# Side-chain changes in a minibinder against a GCN5-related N-acetyltransferase

Target, a GCN5-related N-acetyltransferase from Terriglobia: MRLEPLSIAAAPALLAMMRLMQIDDPWSVPFDEARALAAVELMLRNPNFGLAWFLEHDGRHIGYIVLSWDYSLEYGGRNAWVDEFFIFSEFRGKGFGAQALELFEQEALAAGATAIHLGVNPGNPAEHLYRRSGFVGHQRYLMTKFLS

Starting minibinder, 94 residues: GKLSPEELKKAYEEMKKEALEALKNGDKDKAAEAINKFVDKISGNLSPETVKNLKEYIEKATDELLMLVIFIFEFFVKSGEHSLKVIEIAFKVD

Here is the predicted structure of the unmutated complex.
């Protein structure tokens, strides 16, 4: 497996995969294609916001992963979030998730990140993958206030 | 050769209707057949390598991957874009 960086020309292909992800793992907010495409394009033009990769295996895209950059005094500076992470269902349970996270970690380390974060809902089977990959849970809640 | 934007939209909507109905009924082969007919109609816009890669992808695709193909073609058609770039990026094999 390798991480294939997205060019701006690949934004529609990423959007199609994000649309497909909504079937199995919908966002907490409604998926608006125009808003999502605009956000993807802005990120691809501004790598200081984040990075996106296709997950490639045997010359095929099998999913995608998105890094959003963060800065945290608690964790000592630059951090990274696994913002989006999707593997096509036929490729799940074959170790590709762990491989993707390992490669994502290498990218974050190379950029000077000191920690990697993600959110996972209670009962989500992916929690087992994350714990095996070295993620530790917190006693804190992630809380969101919408400003618009 | 190549379809006009109006002809392309019509061909896409016919394919989408047939393919999604087939997938809803659990008939992956019928869905793949509908998608392959659309590929044949747009093959003049694509390199022979891209057509080959698409057909191999569709032949081996699960229902989920066939839906991905439909969504990628939808973007290509709706944008009014005649560029091969989106399709080539999505289905190009190294």
């Amino acid at each position: 497996m390798r991480l294939e960086p997205l060019s701006i020309a690949a934004a529609p292909a990423l959007l199609a995969m994000m649309r497909l992800m909504q079937i199995d793992d919908p966002w907490s907010v409604p998926f608006d294609e125009a808003r999502a495409l605009a956000a993807v394009e802005l990120m691809l033009r501004n790598p200081n916001f984040g990075l996106a990769w296709f997950l490639e295996h045997d010359g095929r895209h099998i999913g995608y992963i998105v890094l959003s950059w963060d800065y945290s005094l608690e964790y000592g500076g630059r951090n990274a979030w696994v913002d989006e992470f999707f593997i096509f269902s036929e490729f799940r349970g074959k170790g590709f998730g762990a491989q993707a996270l390992e490669l994502f970690e290498q990218e974050a380390l190379a950029a000077g990140a000191t920690a990697i974060h993600l959110g996972v809902n209670p009962g989500n089977p992916a929690e087992h993958l994350y714990r095996r990959s070295g993620f530790v849970g917190h006693q804190r809640y992630l809380m969101t206030k919408f400003l618009s | 050769g190549k379809l006009s934007p109006e002809e392309l939209k019509k061909a896409y909507e016919e394919m989408k209707k047939e393919a999604l109905e087939a997938l809803k009924n659990g008939d992956k082969d019928k869905a793949a057949e509908a998608i392959n007919k659309f590929v044949d109609k747009i093959s003049g816009n694509l390199s022979p390598e891209t057509v080959k890669n698409l057909k191999e992808y569709i032949e081996k695709a699960t229902d989920e991957l066939l839906m991905l193909v439909i969504f990628i073609f939808e973007f290509f058609v709706k944008s009014g874009e005649h560029s091969l770039k989106v399709i080539e990026i999505a289905f190009k094999v190294d």

In the starting model, binder helix 4 lay across a largely nonpolar target patch formed by A16, M17, L20 and F88, bordered by polar R19, D24, S89 and E90. Binder helix 5 reached target A9, A10 and P12. All structures and binding outcomes here were computed, and none was measured experimentally.

## 1. I89W

Binder I89, in helix 5, rested against target A9 and A10. Tryptophan was predicted to leave binding about the same, so the starting design remained the running best. W89 hydrogen-bonded to target E4 and touched A10, A13, F54 and H61, a wider footprint that brought no evident benefit.

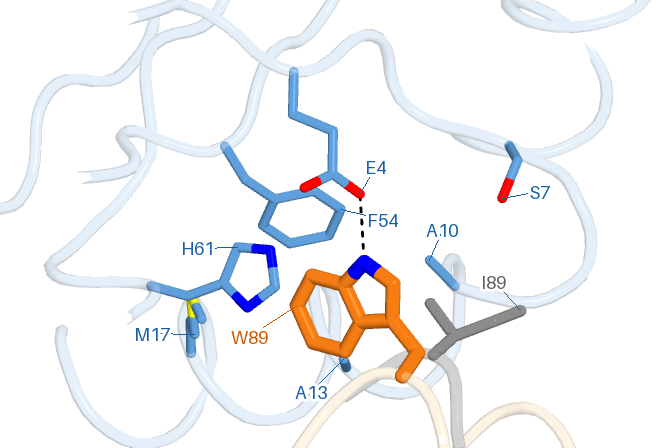
I89W near target E4, A10, A13, F54 and H61, with the old side chain gray, the new one orange and target residues blue. These views use one predicted model apiece and draw its polar contacts as dashes; the text counts only contacts that most of the models share.

## 2. I72V

Binder I72, in helix 4, sat against target A16. Valine was predicted to strengthen binding, and this candidate became the running best. V72 only grazed A16; removing a carbon may have let the surrounding interface settle more comfortably.

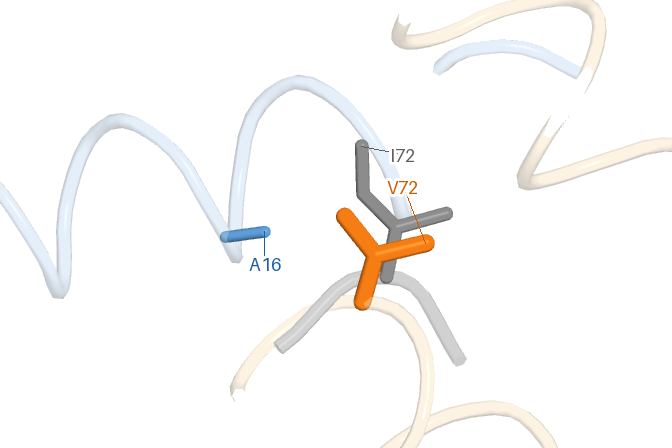
I72V beside target A16.

## 3. T62S

Binder loop residue T62 leaned on target E90. The change to serine was expected to enhance affinity and was carried forward. S62 hydrogen-bonded to E90, as threonine had in the starting model, and binder L65 now reached that glutamate too. Dropping the methyl group probably made room while preserving the hydroxyl.

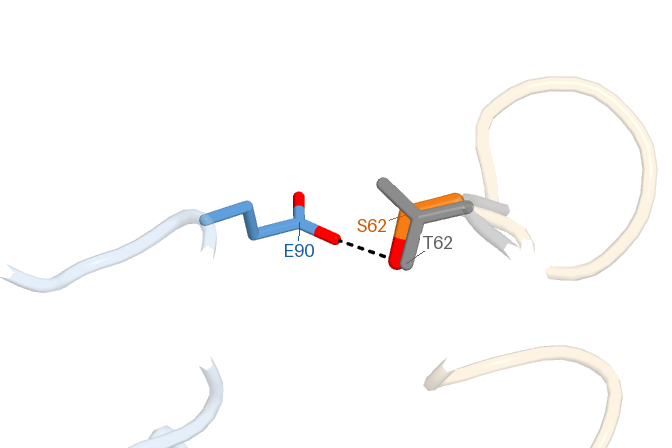
T62S beside target E90.

## 4. E64K

In helix 4, binder E64 touched target L20, F88 and S89, hydrogen-bonding to the side chain and backbone of S89 despite the nearby negative charge of target D24. Lysine was predicted to weaken binding sharply and was dropped. The candidate could not be placed reliably on the target. Lysine's side chain cannot accept hydrogen bonds, which probably mattered more than any attraction to D24.

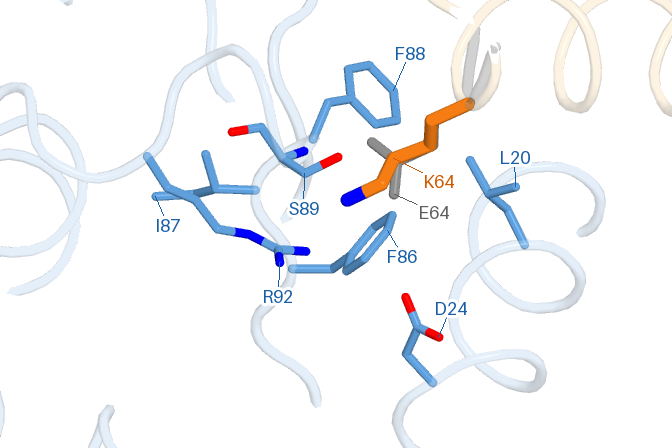
E64K laid onto the earlier pose, near target L20, D24, F88 and S89.

## 5. I89V

By now, binder I89 contacted target A9, A10 and F54, with a backbone hydrogen bond to H61. Valine was predicted to be harmful, so isoleucine stayed. V89 kept the hydrogen bond but lost A9, and binder V86 lost target A13. This position seemed to need at least isoleucine's reach.

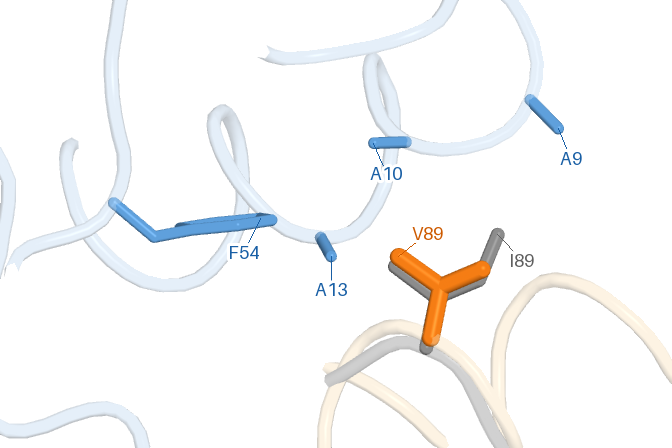
I89V among target A9, A10, A13 and F54.

## 6. L84T

Binder L84, in helix 5, had no lasting contact with the target. Threonine was predicted to be helpful and joined the running best. T84 made no consistent contact either, so the interface did not explain the gain.

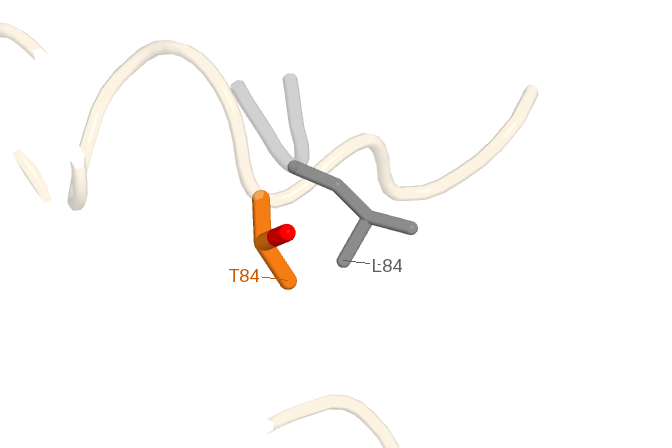
L84T, with no target residue close enough to draw.

## 7. A90L

Binder A90, in helix 5, formed a backbone hydrogen bond with target H61. Leucine was expected to reduce affinity greatly and was set aside. L90 touched target A13, but the hydrogen bond disappeared, and binder L68, F71 and I89 lost target L20, I23 and F54, respectively. The added bulk likely wedged the surfaces apart.

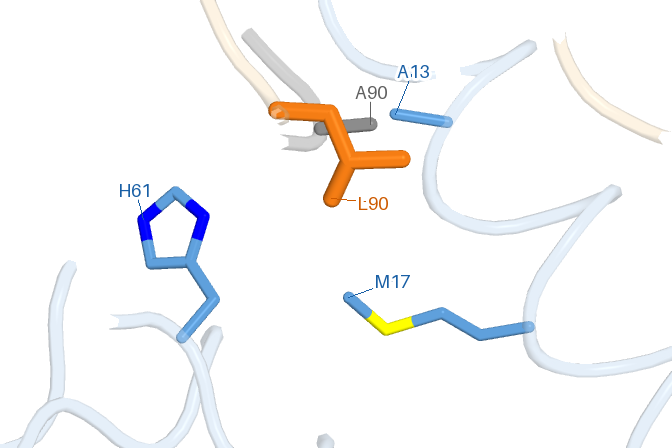
A90L near target A13, M17 and H61.

## 8. E64L

Binder E64 still lay against target L20 and F88 and hydrogen-bonded to S89. With leucine, predicted binding was much weaker, and glutamate was retained. No dependable bound arrangement emerged. Together with the lysine result, this suggested that removing the repulsion from target D24 could not make up for losing the carboxylate's hydrogen bonds.

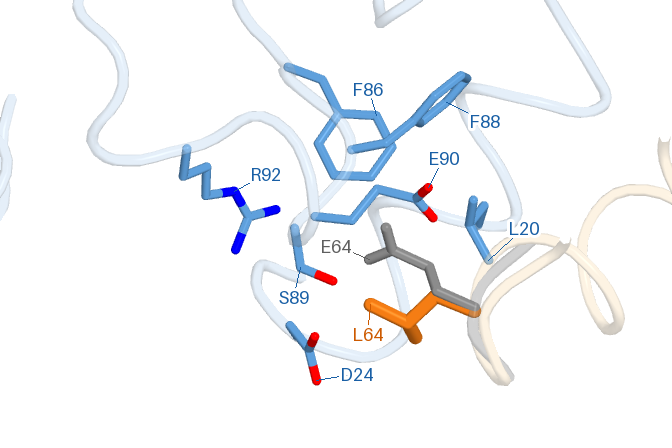
E64L laid onto the earlier pose, near target L20, D24, F88 and S89.

## 9. L68P

Binder L68, in helix 4, nestled among target A16, M17, L20 and F88. Proline was predicted to be very harmful and was discarded. The binder's placement became uncertain. Proline lacks both leucine's reach and a backbone NH, so it may have emptied the patch and distorted the helix.

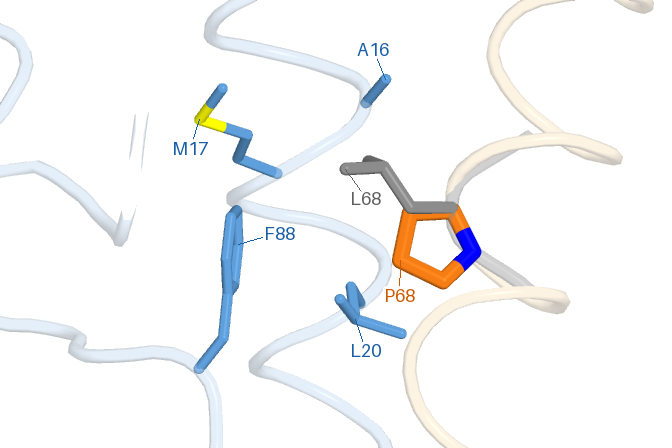
L68P laid onto the earlier pose, facing target A16, M17, L20 and F88.

## 10. K92R

Binder loop residue K92 formed salt bridges with target E4 and E56 and lay along G59, R60 and H61. Arginine was predicted to weaken binding, leaving the running best unchanged. R92 kept the E4 bridge and hydrogen-bonded to the G59 backbone, but lost E56 and approached target R2. The poorer charge pairing plausibly outweighed the new bond.

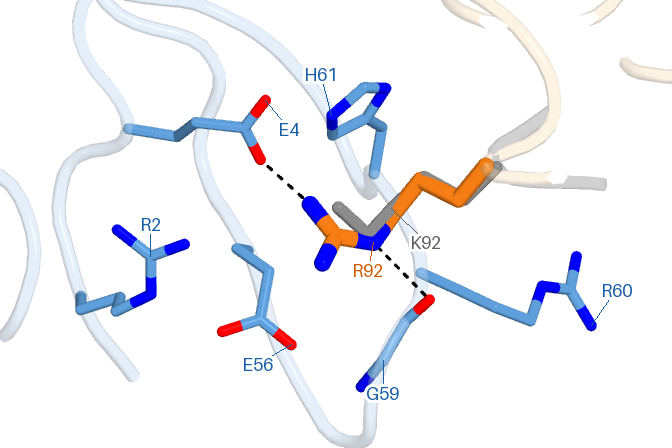
K92R among target R2, E4, E56, G59, R60 and H61.

## 11. L65F

Binder L65, in helix 4, touched target F88 and E90. Phenylalanine was expected to reduce affinity substantially and was not kept. F65 retained only F88, while binder L68 lost target L20 and binder F71 lost target I23. The rigid ring may have nudged the helix out of its seat.

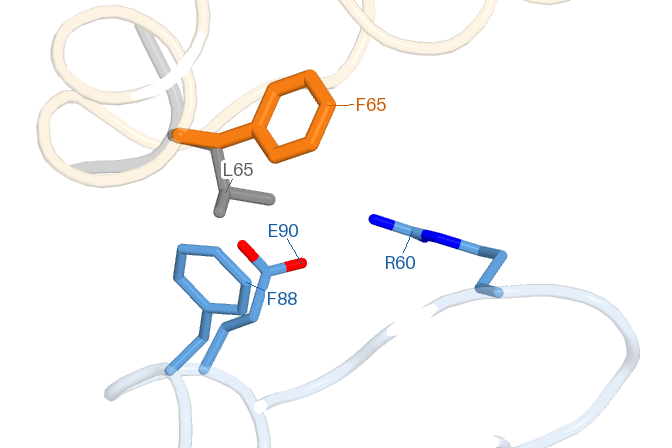
L65F near target R60, F88 and E90.

## 12. V86R

Binder V86, in helix 5, covered target P12 and A13. Arginine was predicted to weaken binding severely, so valine remained. R86 found no steady partner and the binder shifted, with its L65, F71 and F75 losing target E90, I23 and A16, respectively. A long, charged side chain apparently fitted this small nonpolar surface poorly.

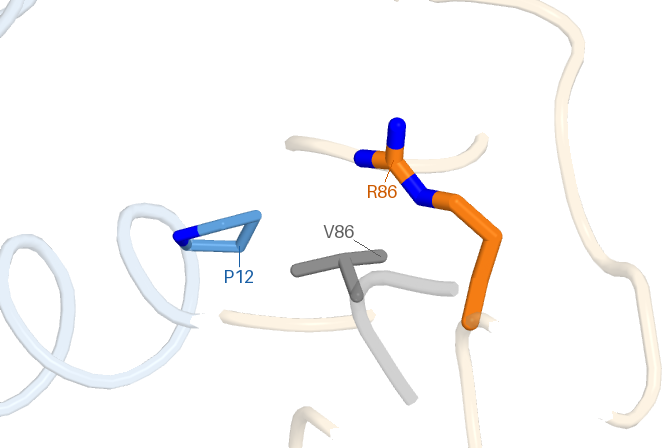
V86R near target P12, with the old binder laid onto the new pose.

## 13. S83N

Binder loop residue S83 had no persistent target partner. Asparagine was predicted to be harmless but no improvement, and was not adopted. N83 likewise made no stable contact, consistent with a position contributing little to the interface.

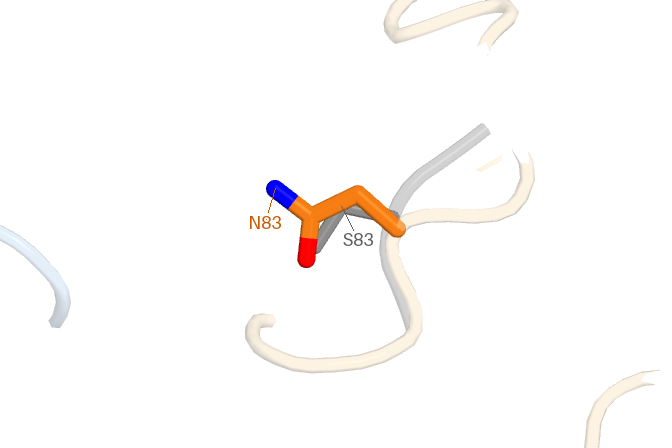
S83N, with no target residue near enough to show.

## 14. Y57F

Binder Y57, in helix 3, only brushed target R60. Phenylalanine was expected to reduce affinity, and tyrosine stayed. F57 actually rested more fully against R60, so the contacts left the cost of removing the hydroxyl unexplained.

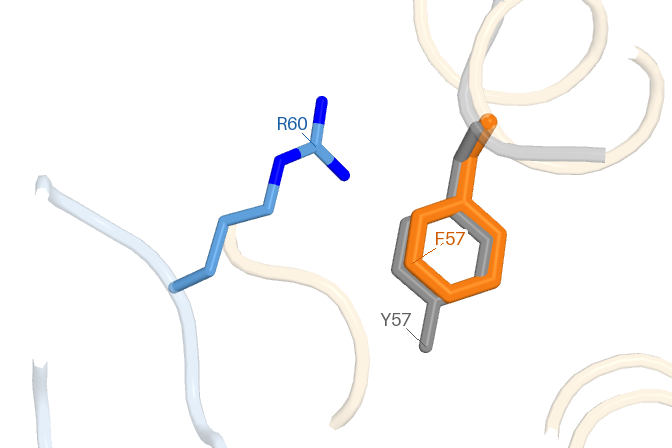
Y57F beside target R60.

## 15. V72I

Binder V72 made only glancing contact with target A16. Restoring the original isoleucine was predicted to be harmful, and valine was kept. I72 pressed against target A13 and A16, while binder I89 lost its backbone hydrogen bond to target H61. This supported the idea that extra bulk here held neighboring residues away from the target.

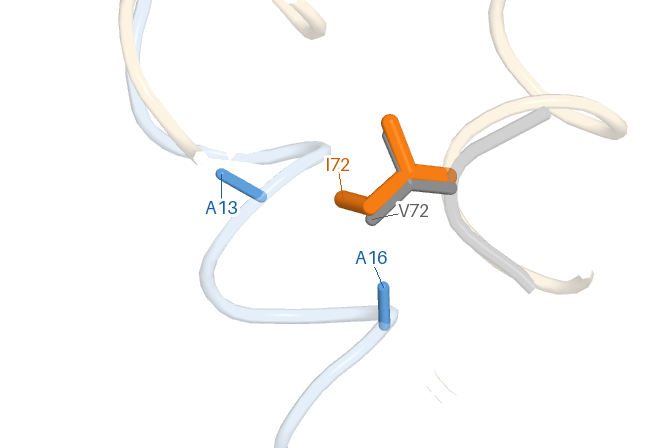
V72I beside target A13 and A16.

## 16. L68R

Binder L68 still occupied the patch of target A16, M17, L20 and F88. A large loss of affinity was predicted for arginine, which was rejected. The model yielded no trustworthy placement. Burying a charge there was probably costly, and both replacements of L68 pointed to a need for a nonpolar, helix-compatible residue.

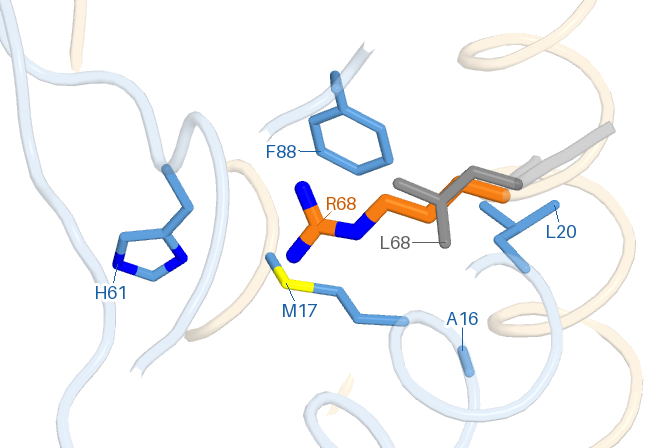
L68R laid onto the earlier pose, near target A16, M17, L20, H61 and F88.

## 17. F71L

Binder F71, in helix 4, spanned target A16, R19, L20 and I23. Leucine was expected to leave affinity essentially unchanged, and the running best stood. L71 kept only R19 and L20, while binder M67 gained contact with target L20. Binder K78 replaced K16 as the positive charge near target R19. These gains and losses may have balanced out.

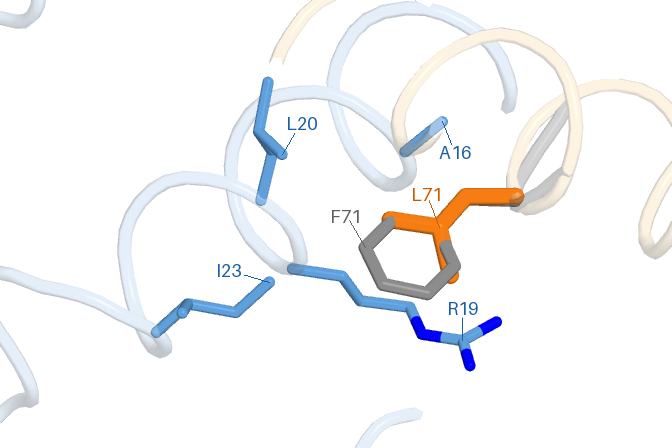
F71L facing target A16, R19, L20 and I23.

## The final design and what the target favors

The best design overall carried T62S/I72V/L84T and was predicted to bind far more strongly than the starting minibinder.

Final sequence: GKLSPEELKKAYEEMKKEALEALKNGDKDKAAEAINKFVDKISGNLSPETVKNLKEYIEKASDELLMLVIFVFEFFVKSGEHSTKVIEIAFKVD

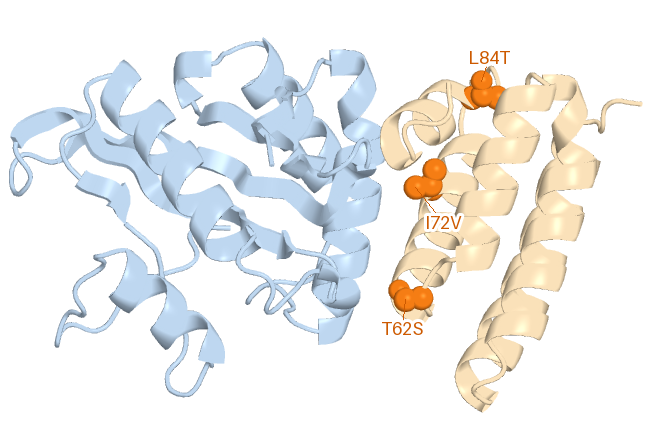
The final complex, with the target pale blue, the binder pale orange and the side chains changed by T62S/I72V/L84T as orange spheres.

The predictions favored a closely fitted nonpolar center. Binder L68 covered target A16, M17, L20 and F88, with binder L65 alongside on F88 and binder V86 on target P12 and A13. Binder position 89 did better with isoleucine or tryptophan than with valine, and position 71 accepted phenylalanine or leucine.

Around that center, they favored specific polar partners: binder E64 hydrogen-bonding to target S89, the small hydroxyl side chain of binder S62 beside target E90, and binder K92 bridging target E4 and E56. Small residues at binder positions 72 and 90 went with intact backbone hydrogen bonds to target H61. Binder T84 and Y57 were also preferred, for unclear reasons.

The predictions argued against extra bulk at binder positions 65, 72 and 90, arginine at 68, 86 or 92, proline at 68, and loss of the carboxylate at 64. A side chain that touched more of the target did not necessarily help, especially when its neighbors lost their own contacts.